The surface this nanobody covers is a shallow patch built from two stretches of the target: a helix end that runs into a glycine-containing loop, and a second loop that leads into another helix. The target is a bacterial transcriptional regulator of the XRE family, a group that typically binds DNA through a helix-turn-helix fold. The structures and the effect of every change below are computed by a structure prediction model, not measured in a lab.

Target sequence: MITPAQIRAARGLLRWSQKDLSKKSGVSLRAVNRVESEECDPRMSTLKALEYTLEQAGVVFINEEHKVGVYLRSTGQLF

Starting binder: EVQLVESGGGVVQPGGSLRLSCVASRITLSEVATAWYRQTPGNQRDWLATIYPVGILDYADSVKGRFTVSRDNAKNTVYLQMNSLRPEDTALYYCRDDYNEYWGQGTLVTVSS

The predicted pose of the binder on its target:
């Protein structure tokens, strides 16, 4: 399950605002805000929708026992 | 202004089926998370199901396996197919645009023998 920190980092990699993530995912801006600020436990489907949206944009999430992180998939077309 | 209009409610016997419709205007339902809720008198609205633009579906445990949410993009409509209805499913059913935070007016479902 992705974390608020990973979502914030993923947006940074993509240069997306919370508003951009909200529009791309169809999740309300208020809900994106709450997830990232850790105000409440989000519904699993909300987290999955955000994760899927970020993954479609090229983000890869790492959730392993010894490491947690994010990176962008490299594509030759950007060069 | 966003409008959501639910329809398809009615009276049905236990074990029966109904399909609810939620037709939207001034928004495109394929671009927003849309949810179904229900409310009984004196209680808060209970979340039932959500459909996301990316195709992810989610259901409350109380209705999983009996209710199915779907979307027809050409008609800008979200449906709730309700099967194996029970008396405890009697409620006012609302659709909600979770992205813009707008509610429909509700449609009444009564399950009685």
């Amino acid at each position: 399950m992705i974390t608020p920190a990973q979502i914030r980092a993923a947006r940074g990699l993509l240069r997306w605002s919370q508003k951009d993530l909200s529009k791309k995912s169809g999740v309300s801006l208020r809900a994106v805000n709450r997830v990232e600020s850790e105000e409440c436990d989000p519904r699993m489907s909300t987290l999955k929708a955000l994760e899927y949206t970020l993954e479609q944009a090229g983000v890869v999430f790492i959730n392993e026992e010894h490491k947690v992180g994010v990176y962008l998939r490299s594509t030759g077309q950007l060069f | 202004e966003v409008q959501l209009v639910e329809s398809g409610g009615g009276v049905v016997q236990p074990g029966g089926s109904l399909r609810l419709s939620c037709v939207a205007s001034r928004i495109t339902l394929s671009e927003v998370a849309t949810a179904w809720y229900r409310q009984t008198p004196g209680n808060q609205r209970d979340w039932l199901a959500t459909i996301y633009p990316v195709g992810i579906l989610d259901y409350a445990d109380s209705v999983k396996g009996r209710f199915t949410v779907s979307r027809d993009n050409a008609k800008n409509t979200v449906y709730l197919q309700m099967n194996s209805l029970r008396p405890e499913d009697t409620a006012l059913y609302y659709c909600r645009d979770d992205y813009n935070e707008y509610w429909g007016q509700g449609t009444l479902v009564t399950v009685s023998s």

On the target, the first stretch supplies S22, K23, S25, G26, V27, S28 and R30, and the second supplies R43, S45, T46, K48, A49 and Y52. In the starting binder, CDR2 covers the second stretch: Y52 packs against V27, S45, T46 and A49 and hydrogen-bonds to S45 and T46, I56 sits on S45, K48 and A49, and D58 hydrogen-bonds to S45. P53 rests on S25 and G26, and V54 on the target's Y52. In CDR3, Y99 lies over S22, K23, G26 and V27, while E101 forms a salt bridge with R30. In CDR1, A33 bonds to G26, backbone to backbone. This is the first baseline, and each variant is compared with the best design so far.

**Variant 1: D58E, D98N, Y99R**

With D58E, D98N and Y99R in place, the target is predicted to be engaged far worse than by the baseline. D58 gives up a hydrogen bond to the target's S45, Y99 gives up its packing on S22, K23, G26 and V27, and D98 had only a slight touch on S28. The model no longer places the binder with confidence, so no new contacts can be read. One likely factor is that R99 brings positive charge close to the target's K23. The baseline stays as it is.

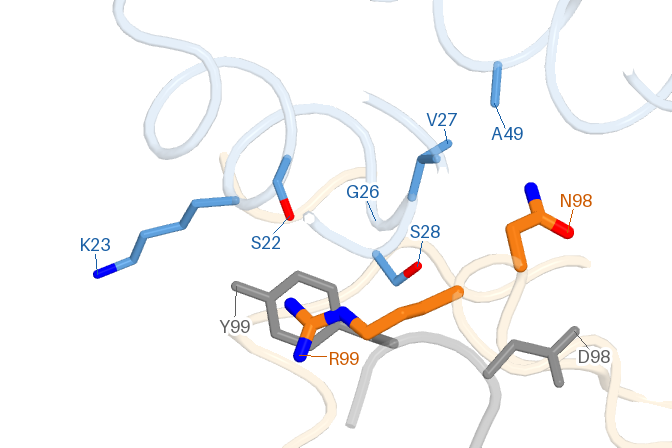
Y99R and D98N near target residues S22, K23, G26, V27, S28 and A49, with the old side chains in gray, the new ones in orange and the target's residues in blue. Throughout, dashed lines are the polar contacts of just the one model drawn; the discussion ignores those that don't recur across predictions.

**Variant 2: T28K, Y52F, Y99F**

The T28K, Y52F, Y99F variant's predicted binding to the target outperforms the baseline. In CDR2, F52 keeps all of Y52's packing on V27, S45, T46 and A49 but loses the hydrogen bonds to S45 and T46. In CDR3, F99 stays on S22, G26 and V27, trading K23 for S28. K28, in CDR1, has no steady contact with the target, and neither did T28. Perhaps the aromatic ring matters more than the hydroxyl at these two positions, though the three changes are not separated. All three carry forward into the new baseline.

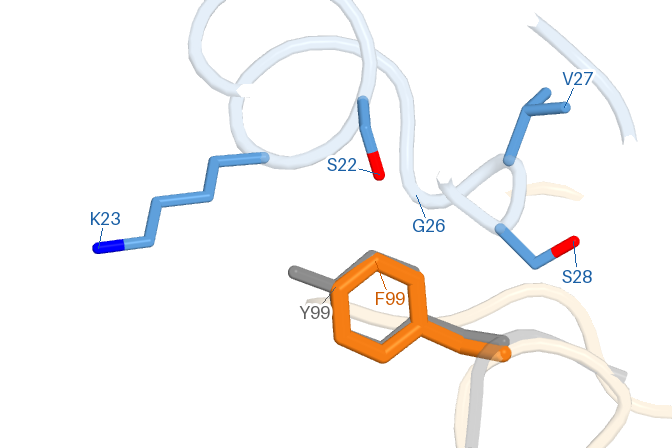
Y99F and target residues S22, K23, G26, V27 and S28.

**Variant 3: P53G, I56F, N100Y**

When P53G, I56F and N100Y are introduced into the baseline, binding to the target is predicted to be greatly weakened. P53 had been resting on the target's S25 and G26, and I56 on S45, K48 and A49. N100, in CDR3, had no steady contact to lose. The new pose is too uncertain to show what replaces them. A plausible reason is size, since glycine offers less to pack with and phenylalanine needs more room than isoleucine. None of the changes is kept.

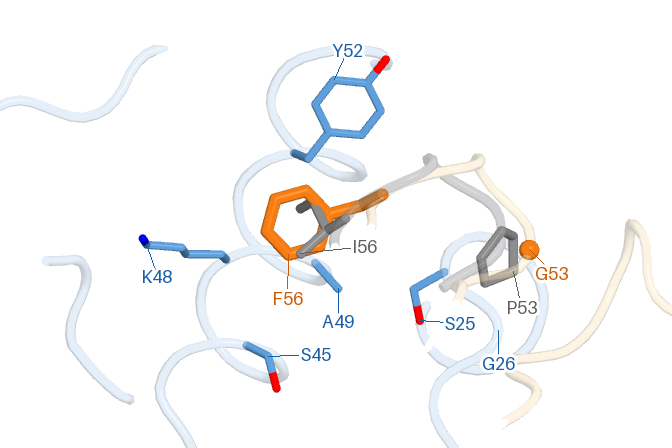
I56F and P53G near target residues S25, G26, S45, K48, A49 and Y52.

**Variant 4: F52S, P53S, D58Y**

It is F52S, P53S and D58Y that are being evaluated together, and the resulting binder is predicted to be a far looser binder of the target than the baseline. All three sit in CDR2. F52 covered V27, S45, T46 and A49, P53 covered S25 and G26, and D58 held S45 by a hydrogen bond. No reliable arrangement replaces these contacts. Serine is small and polar, so S52 probably cannot fill the space of a phenylalanine ring. The baseline does not move.

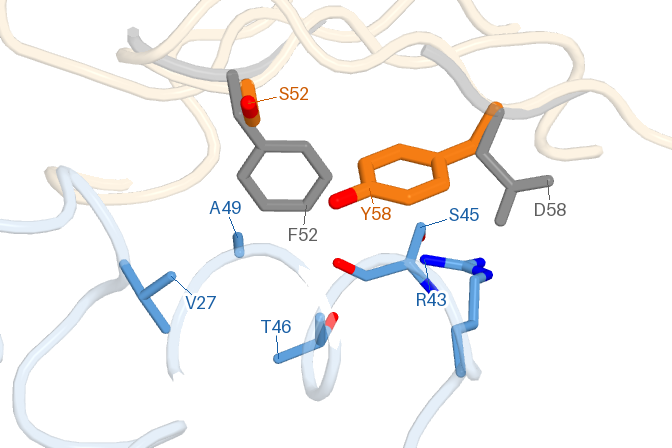
D58Y and F52S, with the variant laid onto the earlier design's pose, near target residues V27, R43, S45, T46 and A49.

**Variant 5: F52I, P53A, D58L**

For this binder, F52I, P53A and D58L together are predicted to hinder binding. Here the model does give a readable pose, and it is a shifted one. I52 now reaches only A49 and Y52 of the target, A53 has no steady contact, and L58 packs on K48 and Y52 instead of bonding to S45. The binder's Y37 picks up hydrogen bonds to S45, but W47 lets go of R43 and V54 lets go of Y52. L58 cannot replace the polar contact D58 made, which may be part of the loss. The baseline is retained.

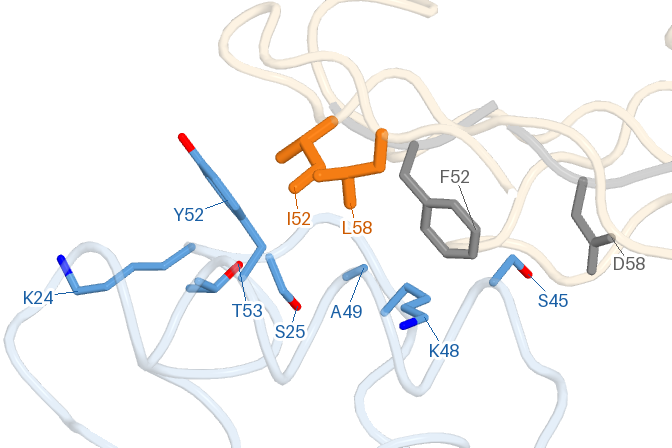
F52I and D58L near target residues K24, S25, S45, K48, A49, Y52 and T53.

**Variant 6: F52L, D58R, F99M**

Once F52L, D58R and F99M are introduced, the predicted interaction between this binder and the target weakens greatly. The baseline's F52 and F99 each pack on four target residues (V27, S45, T46 and A49 for F52; S22, G26, V27 and S28 for F99), and D58 bonds to S45. None of this can be traced in the variant, whose pose is not trustworthy. Both aromatic rings are gone and a negative charge has become positive, so any of the three could be responsible. The earlier residues remain.

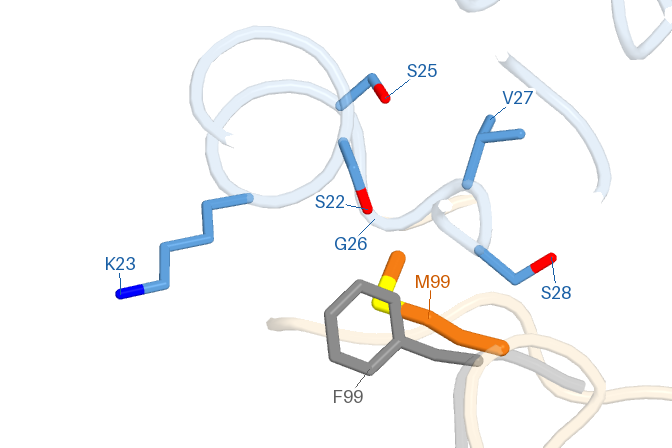
F99M, with the variant laid onto the earlier design's pose, near target residues S22, K23, S25, G26, V27 and S28.

**Variant 7: F52L, V54W, D58Q**

With F52L, V54W and D58Q in place, the target is predicted to be engaged far worse than by the baseline. The binder shifts: L52 keeps A49, adds Y52 and loses V27, S45 and T46. W54 swaps its packing on Y52 for a hydrogen bond to the backbone of K24, and Q58 bonds to the backbone of K48 rather than to S45. I56 loses S45 and K48, and W47 slides from R43 to M44. Leucine's smaller, non-aromatic side chain may anchor position 52 less firmly. The baseline is unchanged.

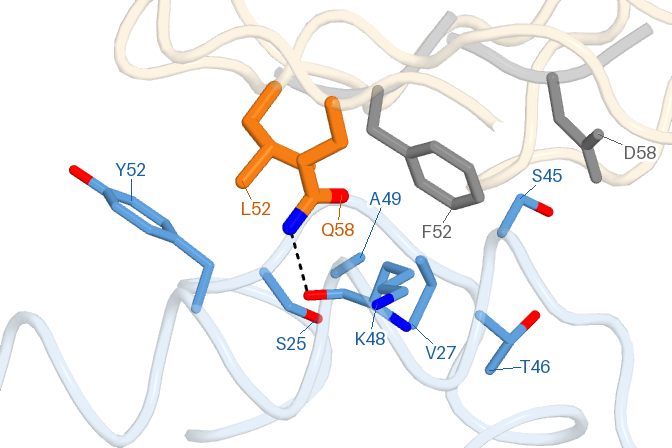
F52L and D58Q near target residues S25, V27, S45, T46, K48, A49 and Y52.

**Variant 8: F52L, I56L, F99W**

The F52L, I56L, F99W variant's predicted binding to the target falls far short of the baseline. All three positions carry greasy packing: F52 on V27, S45, T46 and A49, I56 on S45, K48 and A49, and F99 on S22, G26, V27 and S28. The replacements are hydrophobic too, yet the model cannot settle on a pose. Hydrophobic character alone therefore seems insufficient, and tryptophan's bulk may be a problem at 99. Nothing carries over.

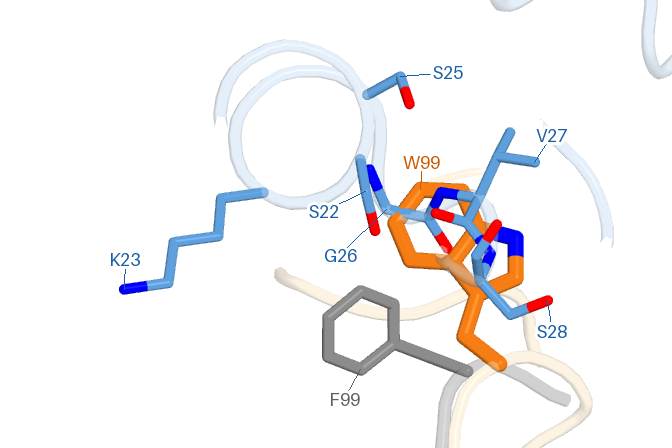
F99W, with the variant laid onto the earlier design's pose, near target residues S22, K23, S25, G26, V27 and S28.

**Variant 9: A33H, V54H, F99N**

When A33H, V54H and F99N are introduced into the baseline, binding to the target is predicted to be greatly weakened. A33 made its backbone hydrogen bond to G26, V54 packed on the target's Y52, and F99 covered S22, G26, V27 and S28. No dependable contacts are left to compare. Two hydrophobic side chains have become polar ones, which likely costs packing. The baseline carries on as before.

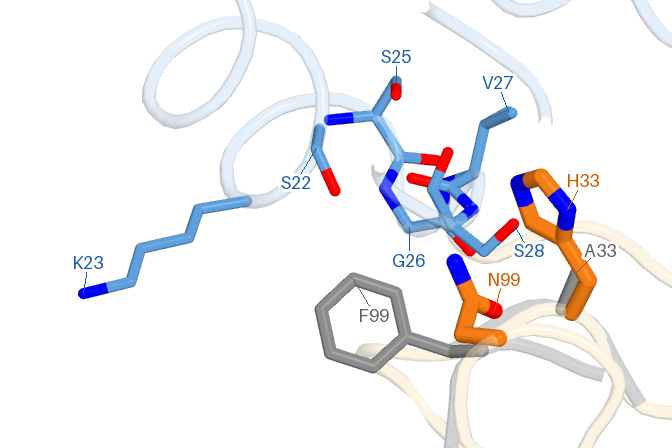
F99N and A33H, with the variant laid onto the earlier design's pose, near target residues S22, K23, S25, G26, V27 and S28.

**Variant 10: F52I, V54I, F99L**

It is F52I, V54I and F99L that are being evaluated, and the resulting binder is predicted to be a looser binder of the target than the baseline. I52 still packs on S45 and A49 and gains K48, but misses V27 and T46. I54 stays on Y52, and L99 keeps only G26. Elsewhere, P53 comes away from S25 and G26, while D58 gains a hydrogen bond to the backbone of M44 and Y37 one to R43. The thinner packing fits the result, but doesn't say which change causes it. The baseline is kept.

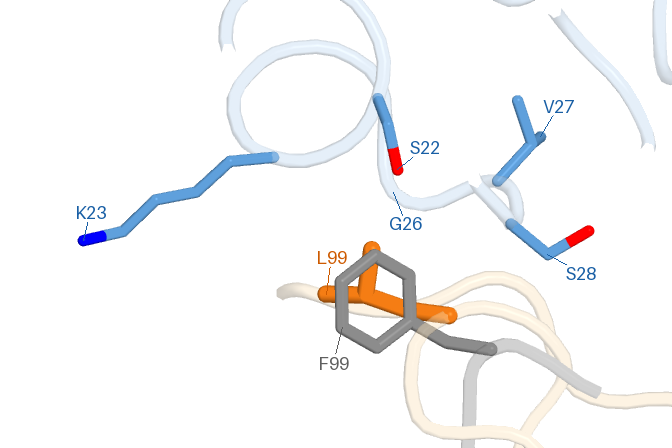
F99L and target residues S22, K23, G26, V27 and S28.

**Variant 11: V32Q, F52L, E101N**

For this binder, V32Q, F52L and E101N together are predicted to hinder binding severely. V32, in CDR1, only grazes G26, while F52 is a main packing residue on V27, S45, T46 and A49. E101, in CDR3, lies beside the target's R30, though in this baseline the contact is slight. The variant's own contacts cannot be read. E101N removes a negative charge next to a positive one, which may contribute alongside the lost ring at 52. No change is adopted.

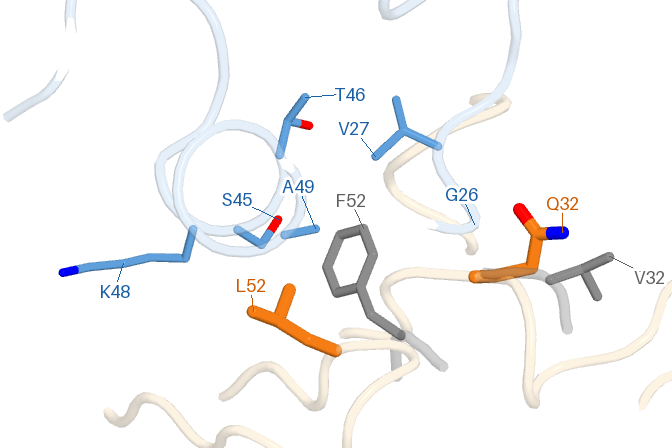
F52L and V32Q near target residues G26, V27, S45, T46, K48 and A49.

**Variant 12: E31D, L57I, F99L**

Once E31D, L57I and F99L are introduced, the predicted interaction between this binder and the target strengthens. D31, in CDR1, lightly touches K23 and G26, where E31 touched only G26. I57, in CDR2, has no steady contact, just like L57. L99 packs on G26 alone, having lost S22, V27 and S28, and I56 no longer packs on S45. The contacts don't explain the gain, since there are fewer of them, and the three changes are not separated. All three join the baseline.

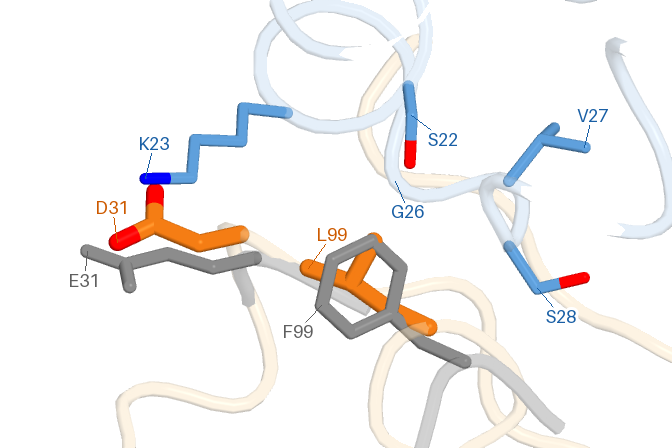
F99L and E31D near target residues S22, K23, G26, V27 and S28.

**Variant 13: D31E, P53I, L99I**

With D31E, P53I and L99I in place, the target is predicted to be engaged far worse than by the baseline. P53 sat on S25 and G26, L99 on G26, and D31 lightly against K23 and G26. The pose is now unresolved. E31 was present in earlier baselines, so P53I and L99I are the likelier suspects; both put a side chain branched close to the backbone next to G26. The baseline keeps D31, P53 and L99.

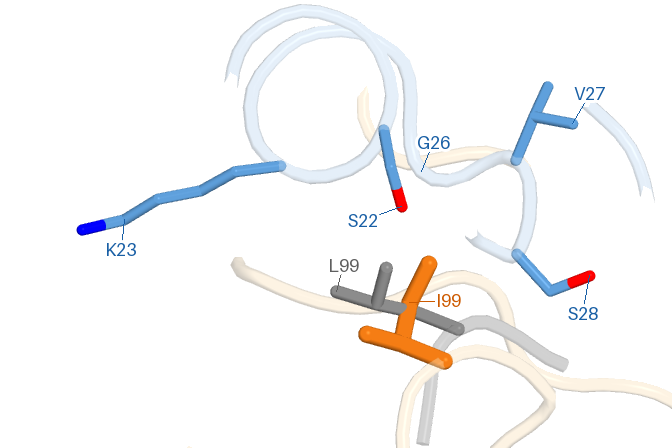
L99I and target residues S22, K23, G26, V27 and S28.

**Variant 14: D31Y, P53S, I56V**

The D31Y, P53S, I56V variant's predicted binding to the target falls far below the baseline's. I56 now packs on K48, A49 and Y52 in the baseline, P53 on S25 and G26, and D31 brushes K23 and G26. What the new residues do instead is unclear. Valine is smaller than isoleucine and serine is more polar than proline, so weaker packing in CDR2 is a reasonable guess. The baseline holds.

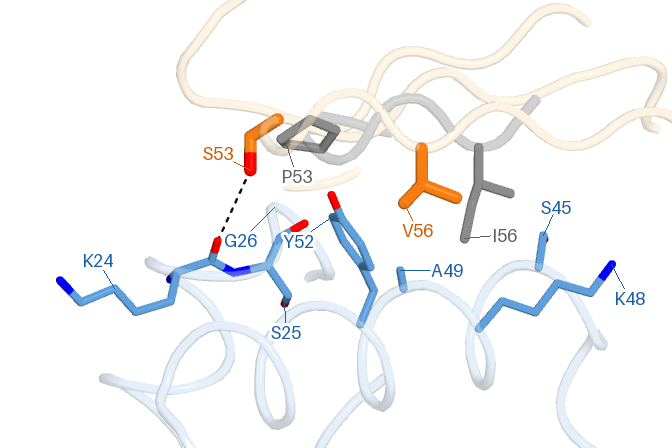
I56V and P53S near target residues K24, S25, G26, S45, K48, A49 and Y52.

**Variant 15: A33L, F52Y, L99W**

When A33L, F52Y and L99W are introduced into the baseline, binding to the target is predicted to be greatly weakened. A33 gives the backbone bond to G26, F52 packs on V27, S45, T46 and A49, and L99 packs on G26. None of these can be followed into the variant. Tyrosine at 52 served in the starting binder, so the added bulk of L33 and W99 looks the more likely cause. The three changes are dropped.

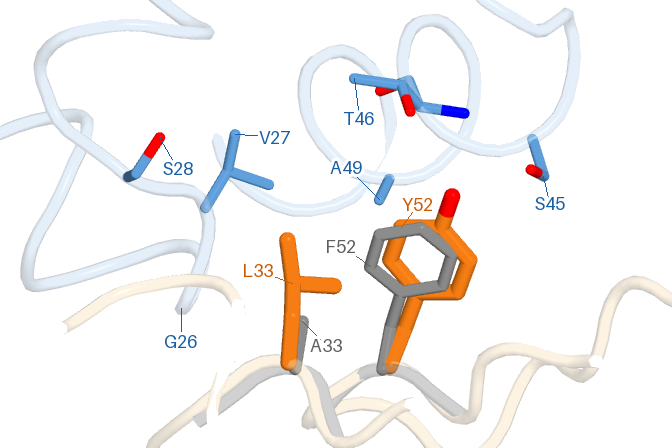
F52Y and A33L, with the variant laid onto the earlier design's pose, near target residues G26, V27, S28, S45, T46 and A49.

**Variant 16: F52A, I56Y, L99H**

It is F52A, I56Y and L99H that are being evaluated, and the resulting binder is predicted to be a far looser binder of the target than the baseline. F52 loses its ring over V27, S45, T46 and A49, I56 leaves K48, A49 and Y52, and L99 leaves G26. The model offers no firm pose in return. Alanine is much smaller than phenylalanine, so a gap at 52 is one probable cause. The baseline stands.

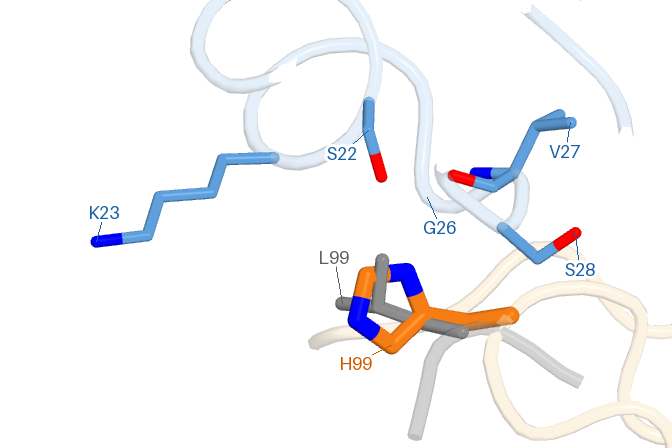
L99H and target residues S22, K23, G26, V27 and S28.

**Variant 17: D31L, I56E, L99Y**

For this binder, D31L, I56E and L99Y together are predicted to hinder binding badly. I56 is a hydrophobic contact on K48, A49 and Y52, L99 packs on G26, and D31 lies lightly against K23 and G26. The replacement contacts are undetermined. Placing a charged glutamate where isoleucine packed probably hurts, and D31L also removes a negative charge near K23. The baseline is not altered.

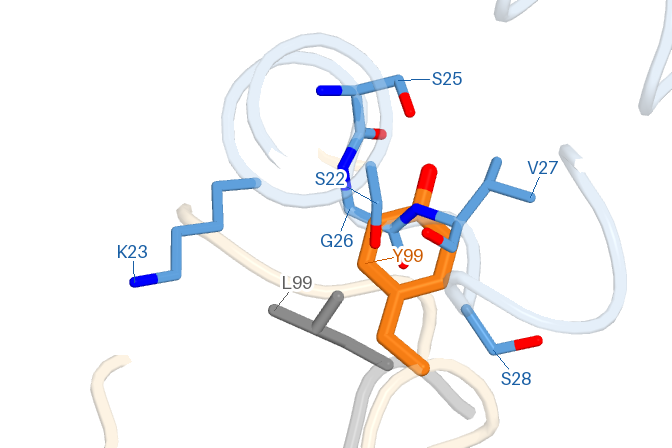
L99Y, with the variant laid onto the earlier design's pose, near target residues S22, K23, S25, G26, V27 and S28.

**Variant 18: A33G, F52L, L99K**

Once A33G, F52L and L99K are introduced, the predicted interaction between this binder and the target weakens greatly. A33 had its backbone bond to G26, F52 its packing on V27, S45, T46 and A49, and L99 its packing on G26. The model cannot say where these residues end up. K99 brings a positive charge near the target's K23, as R99 did earlier, which may add to the loss of the ring at 52. The baseline remains in force.

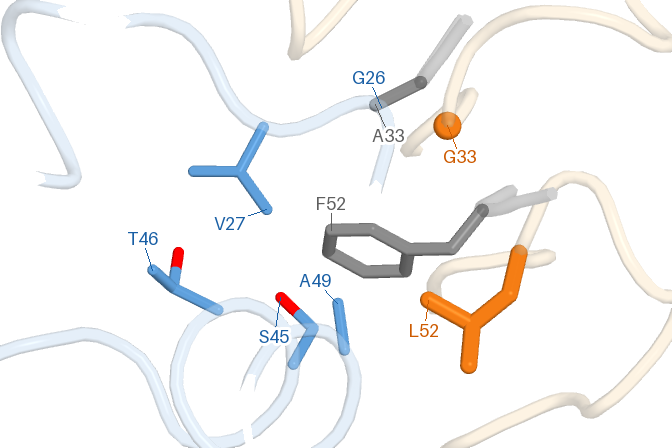
F52L and A33G near target residues G26, V27, S45, T46 and A49.

**Variant 19: D58Q, D98S, L99F**

With D58Q, D98S and L99F in place, the target is predicted to be engaged far worse than by the baseline. D58 hydrogen-bonds to S45 and packs on it, D98 barely meets S28, and L99 packs on G26. The variant's pose is again too uncertain to interpret. F99 belonged to an earlier baseline, so the loss of one or both aspartates' negative charge is the more likely cause. The baseline stays put.

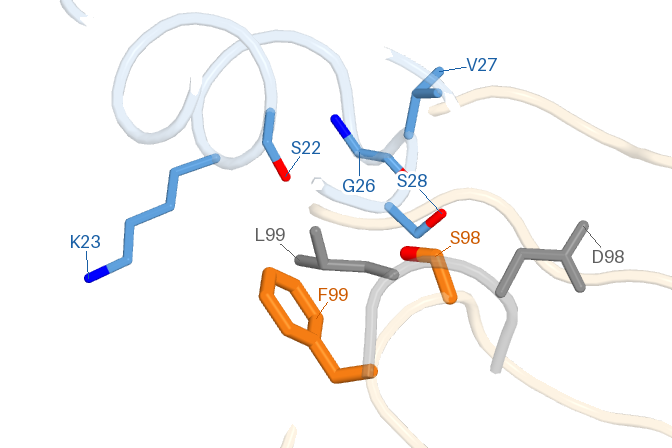
L99F and D98S, with the variant laid onto the earlier design's pose, near target residues S22, K23, G26, V27 and S28.

**Where the design ends up**

The best design carries T28K, E31D, Y52F, L57I and Y99L relative to the start, and is predicted to bind far better than it. The model is moderately confident in its interface.

Final binder: EVQLVESGGGVVQPGGSLRLSCVASRIKLSDVATAWYRQTPGNQRDWLATIFPVGIIDYADSVKGRFTVSRDNAKNTVYLQMNSLRPEDTALYYCRDDLNEYWGQGTLVTVSS

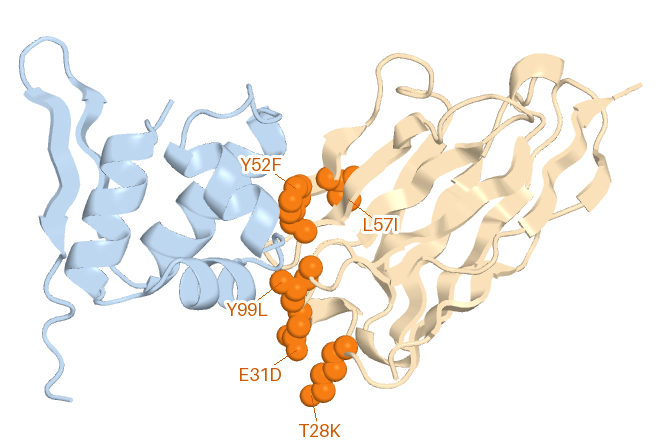
The whole final complex, with the target in pale blue, the binder in pale orange and the side chains that differ from the start as orange spheres.

**What this target wants from a binder**

The predictions favor a mostly hydrophobic CDR2 with one well-placed acid. Position 52 wants an aromatic ring over V27, S45, T46 and A49: phenylalanine is in the best design, and every variant with leucine, isoleucine, alanine or serine there loses ground, though always alongside other changes. Position 56 favors isoleucine against K48, A49 and Y52; larger, smaller and charged replacements all appear in losing variants. Proline at 53, against S25 and G26, and valine at 54, against Y52, are likewise best left alone.

Position 58 favors aspartate, which bonds to S45. Glutamate, glutamine, leucine, tyrosine and arginine all come with losses, so both charge and length may matter.

Position 99, near G26, is subtler. Tyrosine, phenylalanine and leucine have each served in a baseline, yet each also appears in a losing variant, so its partners matter. Arginine, lysine, asparagine, histidine, tryptophan, methionine and isoleucine appear only in losing ones. Alanine at 33 is worth keeping for its backbone bond to G26, and glutamate at 101 for its salt bridge with R30, although E101 is tested only once, in company.

The things to avoid are positive charge near K23, polar side chains where CDR2 packs, and extra bulk beside G26. Since no change is tested alone, these are preferences of the model rather than proven rules.